Designing a minibinder for a short chain dehydrogenase from Actinomycetota

Target sequence: MNTLGAMNGTLAALDLMRAQGRGHVLNVVSLAGLIAAPGETVYAASKHALLAFSLGTLADLRMAGLRGVHVSCLCPDGIWTPMLHDRLDDPGALASFTGTLLTPERVAARAARLARRPRPVVSVPRWRGAQVRLLDAFPRLALALTPLIRAAGQAGQRRQRRRAGPDPGGRRL

Starting binder sequence: DPKYYKKMYLAQLDYQKTKDIDKFEKFLKKMNKDKDKSPFAFSKGEIKNIKLLLKLVDGGLIVYLNVDLEEFKN

This is the structural model for those sequences.
Amino acid sequence: MNTLGAMNGTLAALDLMRAQGRGHVLNVVSLAGLIAAPGETVYAASKHALLAFSLGTLADLRMAGLRGVHVSCLCPDGIWTPMLHDRLDDPGALASFTGTLLTPERVAARAARLARRPRPVVSVPRWRGAQVRLLDAFPRLALALTPLIRAAGQAGQRRQRRRAGPDPGGRRL
Amino acid sequence: DPKYYKKMYLAQLDYQKTKDIDKFEKFLKKMNKDKDKSPFAFSKGEIKNIKLLLKLVDGGLIVYLNVDLEEFKN
């Protein structure tokens, strides 16, 4: 994970965009930037940092009167890639399988819409964003639900193993 | 080194002006060859996904896509 790289890229782009008075930085975050991800603690912490940096930077731009410069965060659920396919049997990846799995093409299409119509935070899908943000408001409940979250992730891993078959170079969604 | 991040932004801006995806791909491959100096290293799959994103986000705004897209790595 290279959250520092994304922050440095954002700062470098904004240095030039301020002079132009227009521009848009789009940062790919994750649902793990909105809620803790069991088994992926460092990743979730990094994505929370990127989200806070992005929104704080946007707020600073607005206070400075630079309304033509935007910062947006795209927060997708799990993305079905060869890397995630290789983790179907990895308990550390179960958080990525607790919800929807997205094709890279679907995430890119949503990124394209966000690029044209800036919004501070966009989740993919929207209902997962709503779900995880609601649960994040109640951390004691979220912790009590950890066994159910684990079971959901394991079920998601089993479901995707059946769809992908035995060939690890496998089918896409 | 901040100058590599500025080069990345300027390369993305150049793509938005020229629509020359082949020129942008050559820039990404150059960054891979400078991996001891550049903070950027891209797999074949990451380059493919970055190209897809650039083609799809073609619009009126000057857009910088943060190419460190964790979810798009192979």

All structures and binding effects here are predictions from modelled interfaces, not measurements.

1. The first round applies I62P to the starting binder, our initial baseline. Its loop residue Ile62 touches target Arg22 and forms a backbone hydrogen bond with target His24. Should this substitution be prioritized? Result: Yes, predicted binding rises, and I62P enters the baseline. Proline keeps both contacts and adds target Gly23. Its ring may hold the loop in a shape suited to backbone pairing.

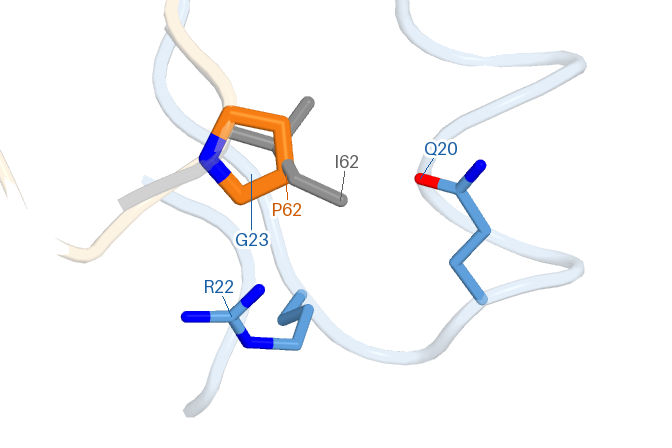
I62P is shown near target Arg22 and Gly23, with the old side chain gray, the new one orange and target residues blue. Here and below, any dashes link polar atoms that lie close in one sampled model; the text counts only contacts that most of the models share.

2. L65D changes a binder strand residue that rests against target Leu26. Does the variant outperform the baseline? Result: No, it is predicted to do far worse. No reliable binding arrangement emerges, probably because a charge is costly against a hydrophobic neighbour.

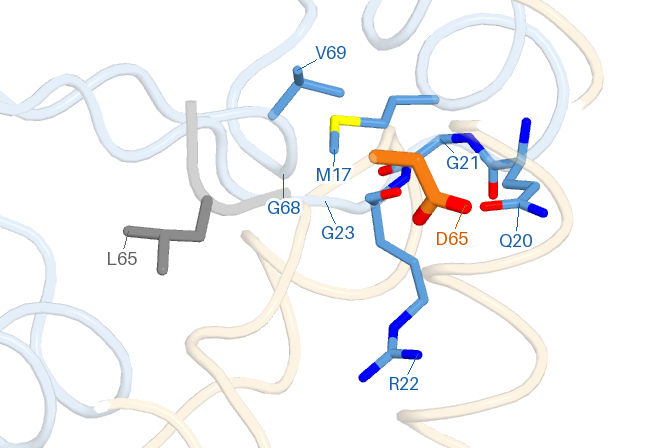
L65D is laid onto the earlier design's pose, near target Met17, Gln20 and Arg22.

3. Y9R replaces a tyrosine in the binder's first helix that contacts target Ala13, Leu16 and Met17. Should it be avoided? Result: Yes, predicted binding drops sharply. The model cannot place the binder with confidence. A flexible, charged arginine likely suits this nonpolar patch poorly.

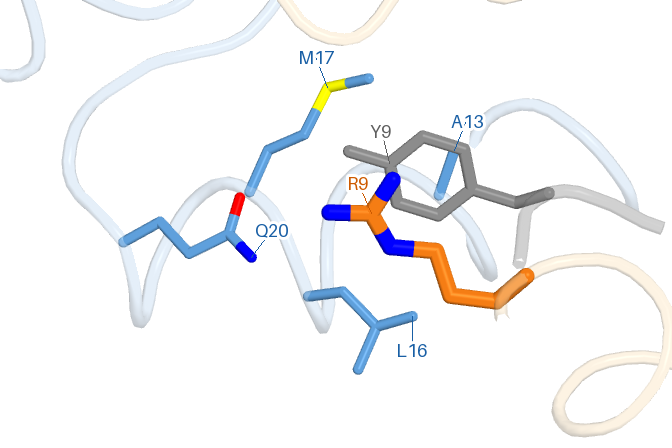
Y9R is laid onto the earlier design's pose, beside target Ala13, Leu16 and Met17.

4. Y9L puts leucine in place of that tyrosine, facing the same three target residues. If you order it, should you expect better or worse binding? Result: Much worse, by prediction. Again the binder's placement is uncertain. Hydrophobicity alone seems insufficient, so the ring's flat shape or reach may matter.

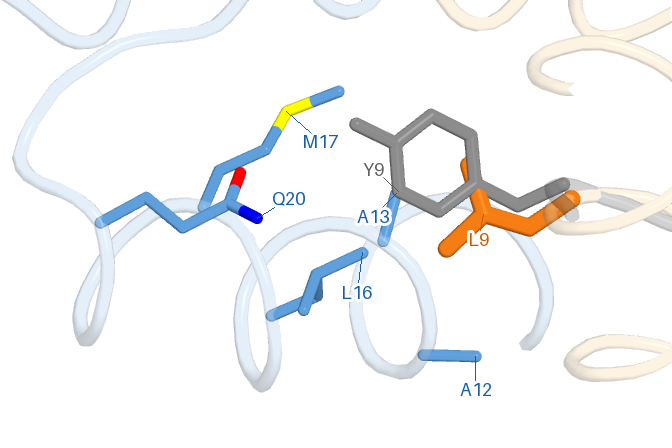
Y9L is shown with target Ala13, Leu16 and Met17.

5. N66F alters a binder strand residue that hydrogen-bonds to target Thr10, Asn27 and the backbone of Ala6, and pairs its own backbone with target Leu26. Does it help or hurt? Result: It hurts predicted binding badly. No dependable complex is modelled. Phenylalanine cannot make those side-chain hydrogen bonds and may crowd the site.

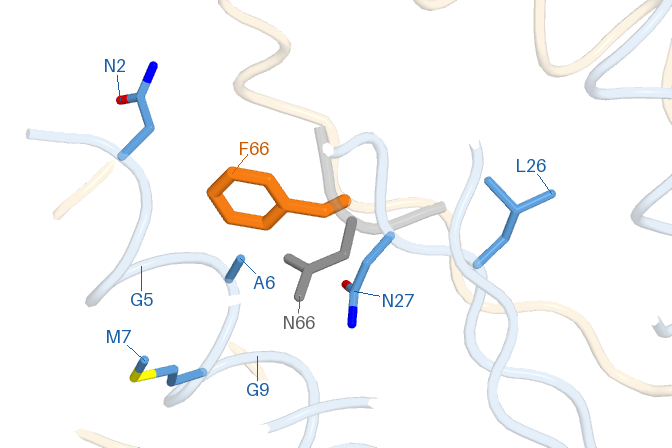
N66F is shown among target Ala6, Gly9, Leu26 and Asn27.

6. N74R changes the binder's last residue, which has no consistent contact with the target. Is the variant a poorer binder than the baseline? Result: Yes, it is predicted to be poorer. Arginine only grazes target Met83, while binder Lys6 gains contact with target Leu16. These contacts do not explain the decline.

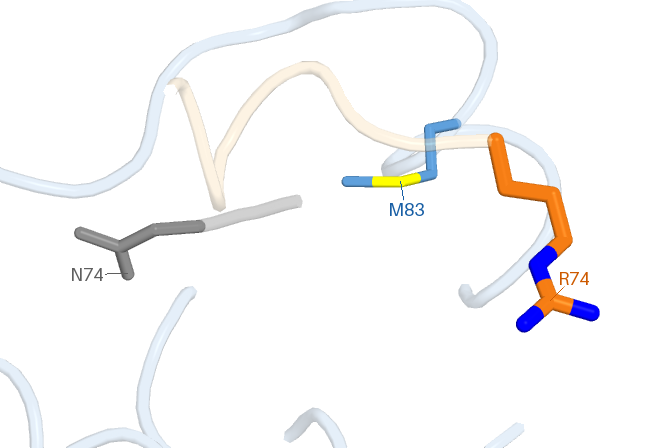
N74R is shown near target Met83, with the old binder laid onto the new pose.

7. Y9A removes the binder ring that covers target Ala13, Leu16 and Met17. Does it deserve priority? Result: No, predicted binding falls, though less than with arginine or leucine. Of the three, alanine reaches only Ala13, and binder Lys6 loses its salt bridge to target Asp15, although minor contacts appear elsewhere. Perhaps a small residue merely leaves a gap, whereas an ill-fitting larger one disrupts the interface.

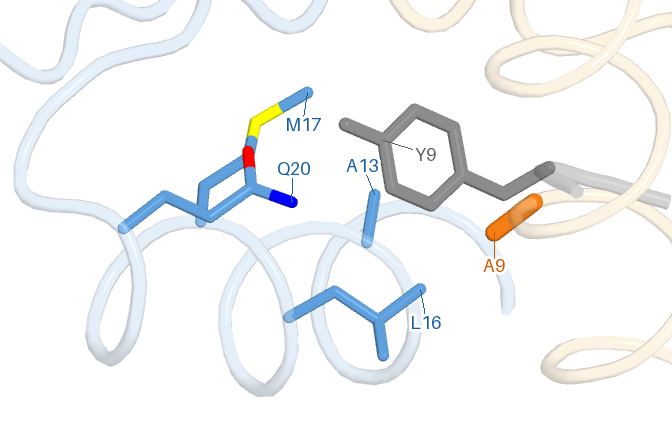
Y9A is shown facing target Ala13, Leu16 and Met17.

8. N66W replaces the binder asparagine that bonds to target Ala6, Thr10 and Asn27. Does this variant beat the baseline? Result: No, it is predicted to fall far short. As with phenylalanine, no convincing complex results, suggesting that this polar site cannot accommodate a bulky ring.

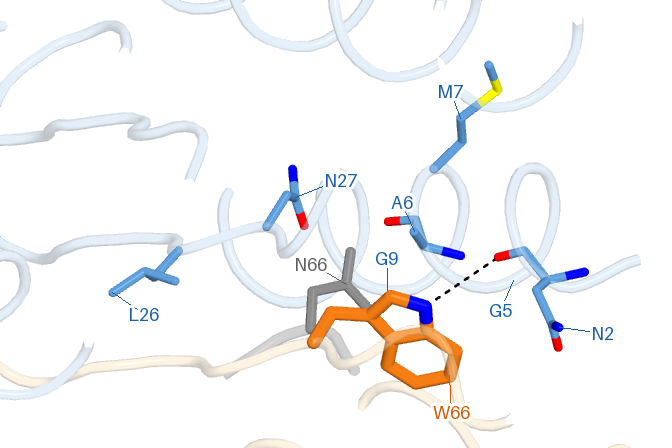
N66W is shown among target Ala6, Gly9, Leu26 and Asn27.

9. P62S swaps out the binder proline that touches target Arg22 and Gly23 and pairs with the His24 backbone. Is it one to avoid? Result: Yes, expected binding drops steeply. The model finds no trustworthy arrangement. Serine offers neither proline's rigidity nor the nonpolar bulk of the original isoleucine, which may explain why it trails both.

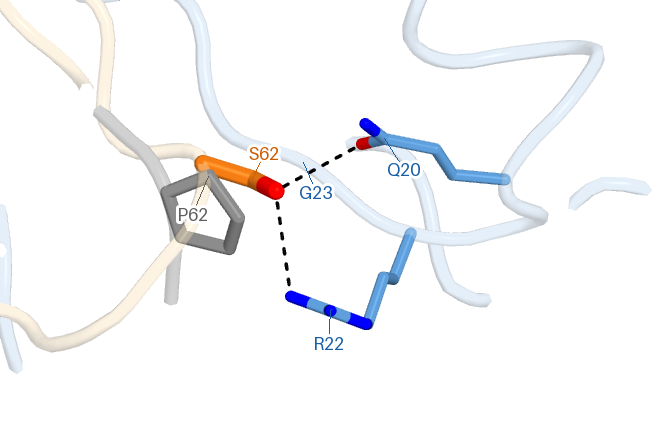
P62S is shown beside target Gln20, Arg22 and Gly23.

10. L53F enlarges a residue in the binder's third helix that touches target Ala108. Would you expect better or worse binding from ordering this one? Result: Better; predicted binding improves, and L53F joins the baseline. The ring keeps Ala108 and adds target Val107 and Ala111. These small hydrophobic side chains probably leave room for a broad aromatic face.

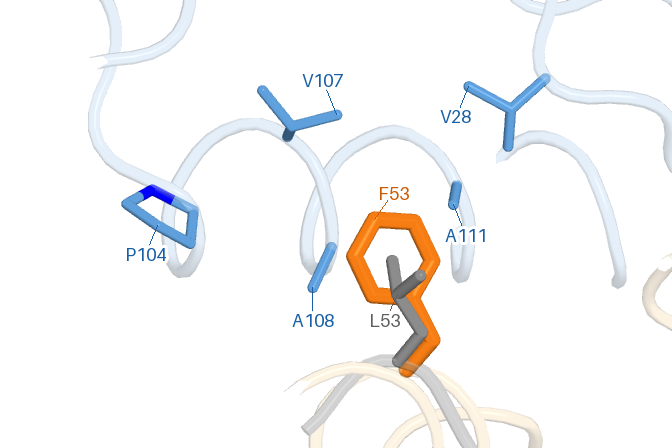
L53F is shown against target Val107, Ala108 and Ala111.

11. L61F makes the same exchange in a binder loop, where leucine contacts target Arg22 and His24. Does it help or hurt? Result: It hurts predicted binding. The ring keeps His24 and reaches target Gly23 and His70 but leaves Arg22, while binder Pro62 loses Gly23. The extra bulk may displace the loop.

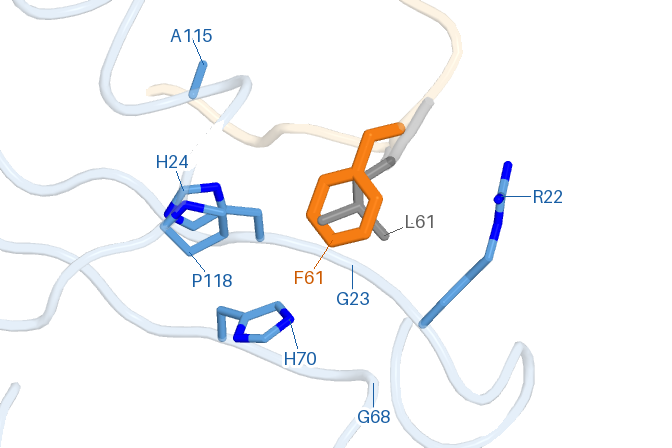
L61F is shown near target Arg22, Gly23, His24 and His70.

12. E70A shortens a binder loop glutamate that rests on target Met1 and hydrogen-bonds to its backbone. Does this make a poorer binder? Result: Yes, according to the prediction. Alanine just brushes target Met1 and Met83. Nearby binder residues gain contacts, but these apparently do not offset the lost hydrogen bond.

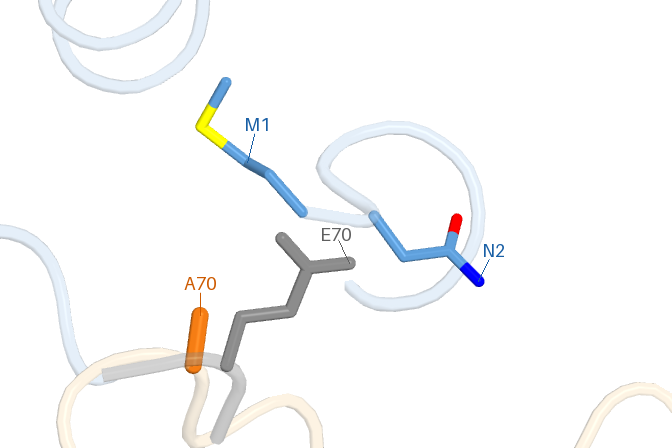
E70A is shown beside target Met1 and Asn2.

13. L52N changes a leucine in the binder's third helix that lies against target Pro104, Glu105 and Ala108. Should it go to the front of the queue? Result: No, computed binding falls. Asparagine makes no lasting target contact, likely because it is too polar to replace leucine's hydrophobic packing.

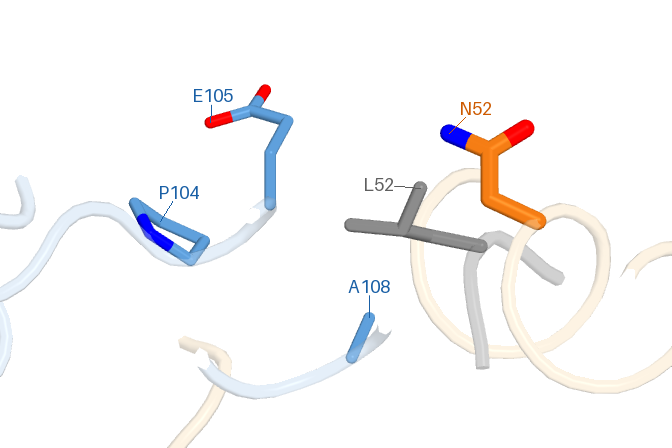
L52N is shown opposite target Pro104, Glu105 and Ala108.

14. D68I replaces a binder loop aspartate that touches target Asn2. Does the variant outperform the baseline? Result: No, it is predicted to underperform by a wide margin. Isoleucine makes only glancing contact with target Met1 and Gly5. A branched, nonpolar residue may suit this loop poorly, but the contacts hardly account for so large a drop.

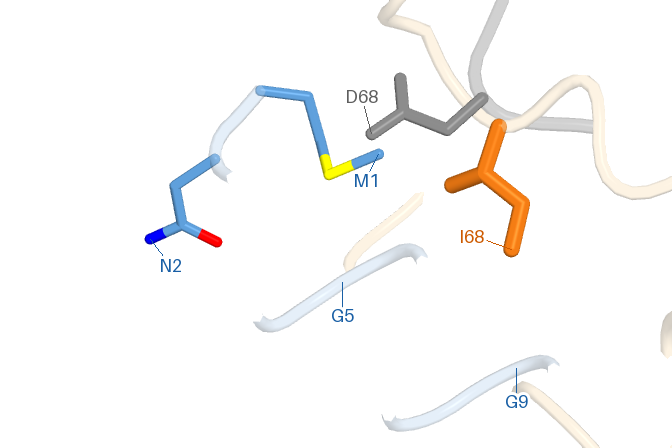
D68I is shown near target Met1, Asn2 and Gly5.

15. L56A trims a residue in the binder's third helix that contacts target Ala108. Should it be avoided? Result: No, it boosts predicted binding and becomes part of the baseline. Alanine still touches Ala108, and neighbouring binder Val57 gains target Ala111. The smaller side chain may let the helix settle more snugly.

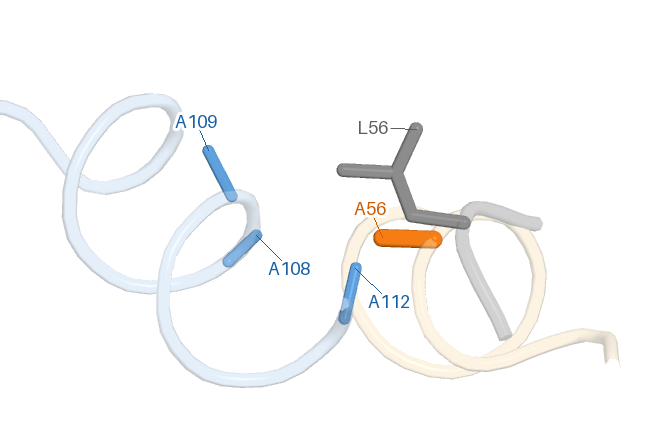
L56A is shown facing target Ala108, Ala109 and Ala112.

16. This round combines N49I and N66Q. Binder Asn49, in the third helix, skims target Pro104, while binder Asn66 bonds to target Ala6, Thr10, Asn27 and Leu26. If you order the pair, is binding expected to be better or worse? Result: Better; predicted binding improves, and both enter the baseline. Ile49 now packs against Pro104. Gln66 keeps the hydrogen bonds, touches target Gly9 and adds backbone pairing with target Val28, although binder Glu71 loses its bonds to target Tyr43 and Lys47. Unlike the aromatic rings, glutamine retains an amide, which probably suits the site. Neither substitution is tested alone, so the gain belongs to the pair.

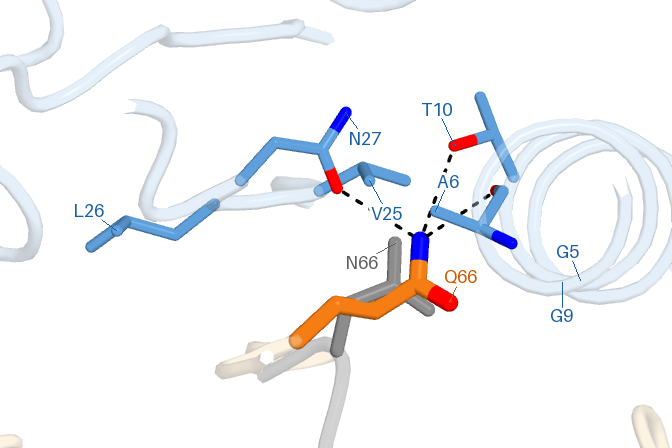
N66Q is shown among target Ala6, Thr10, Leu26 and Asn27.

17. This round combines K6E and E71A. Binder Lys6, in the first helix, touches target Ala12 and Leu16 and forms a salt bridge with Asp15. Binder loop residue Glu71 packs against and hydrogen-bonds with target Ile79 and Thr81. Does the pair help or hurt? Result: It hurts predicted binding, so the baseline stands. Both new residues make only faint contacts, and binder Gln66 loses its pairing with target Val28. Repulsion from Asp15 and the lost Glu71 bonds are both plausible causes, and this round cannot separate them.

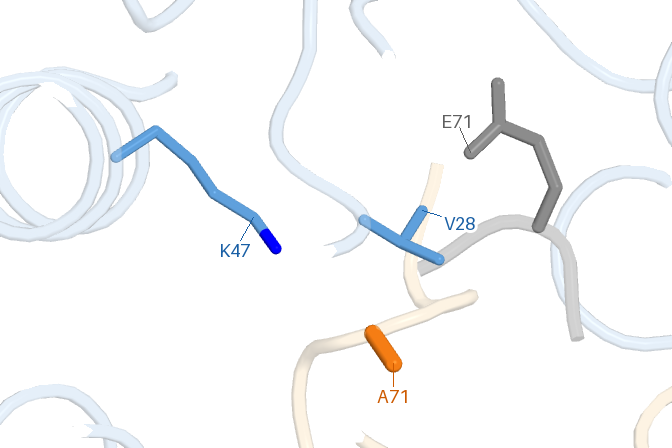
E71A is shown near target Val28 and Lys47, with the old binder laid onto the new pose.

The best design carries N49I, L53F, L56A, I62P and N66Q. It is predicted to bind far better than the starting binder, with a confidently modelled interface.

Final sequence: DPKYYKKMYLAQLDYQKTKDIDKFEKFLKKMNKDKDKSPFAFSKGEIKIIKLFLKAVDGGLPVYLQVDLEEFKN

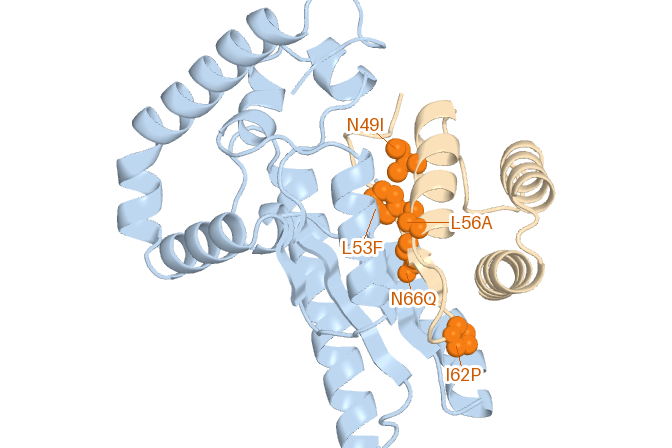
The final complex is shown with the target pale blue, the binder pale orange and the side chains that differ from the start as orange spheres.

What does this target want? The predictions favor a binder that pairs its backbone with target His24, Leu26 and Val28, through binder Pro62, Tyr64 and Gln66. Along this stretch they favor leucine over phenylalanine at binder position 61, rigid proline at 62, hydrophobic leucine at 65 and an amide at 66. Serine at 62, aspartate at 65 and aromatic rings at 66 are all predicted to be very costly.

Two binder helices add to this pairing. In the first, the predictions favor keeping Tyr9 over target Ala13, Leu16 and Met17, and tentatively Lys6 beside target Asp15. In the third, they favor nonpolar side chains sized to the target surface from Pro104 to Ala111: leucine at 52, a larger phenylalanine at 53 and a small alanine at 56, with isoleucine at 49 supported only as part of a pair. In the binder's tail, they favor retaining Asp68, Glu70, Asn74 and, less certainly, Glu71, and avoiding the nonpolar replacements tried there or arginine at the end.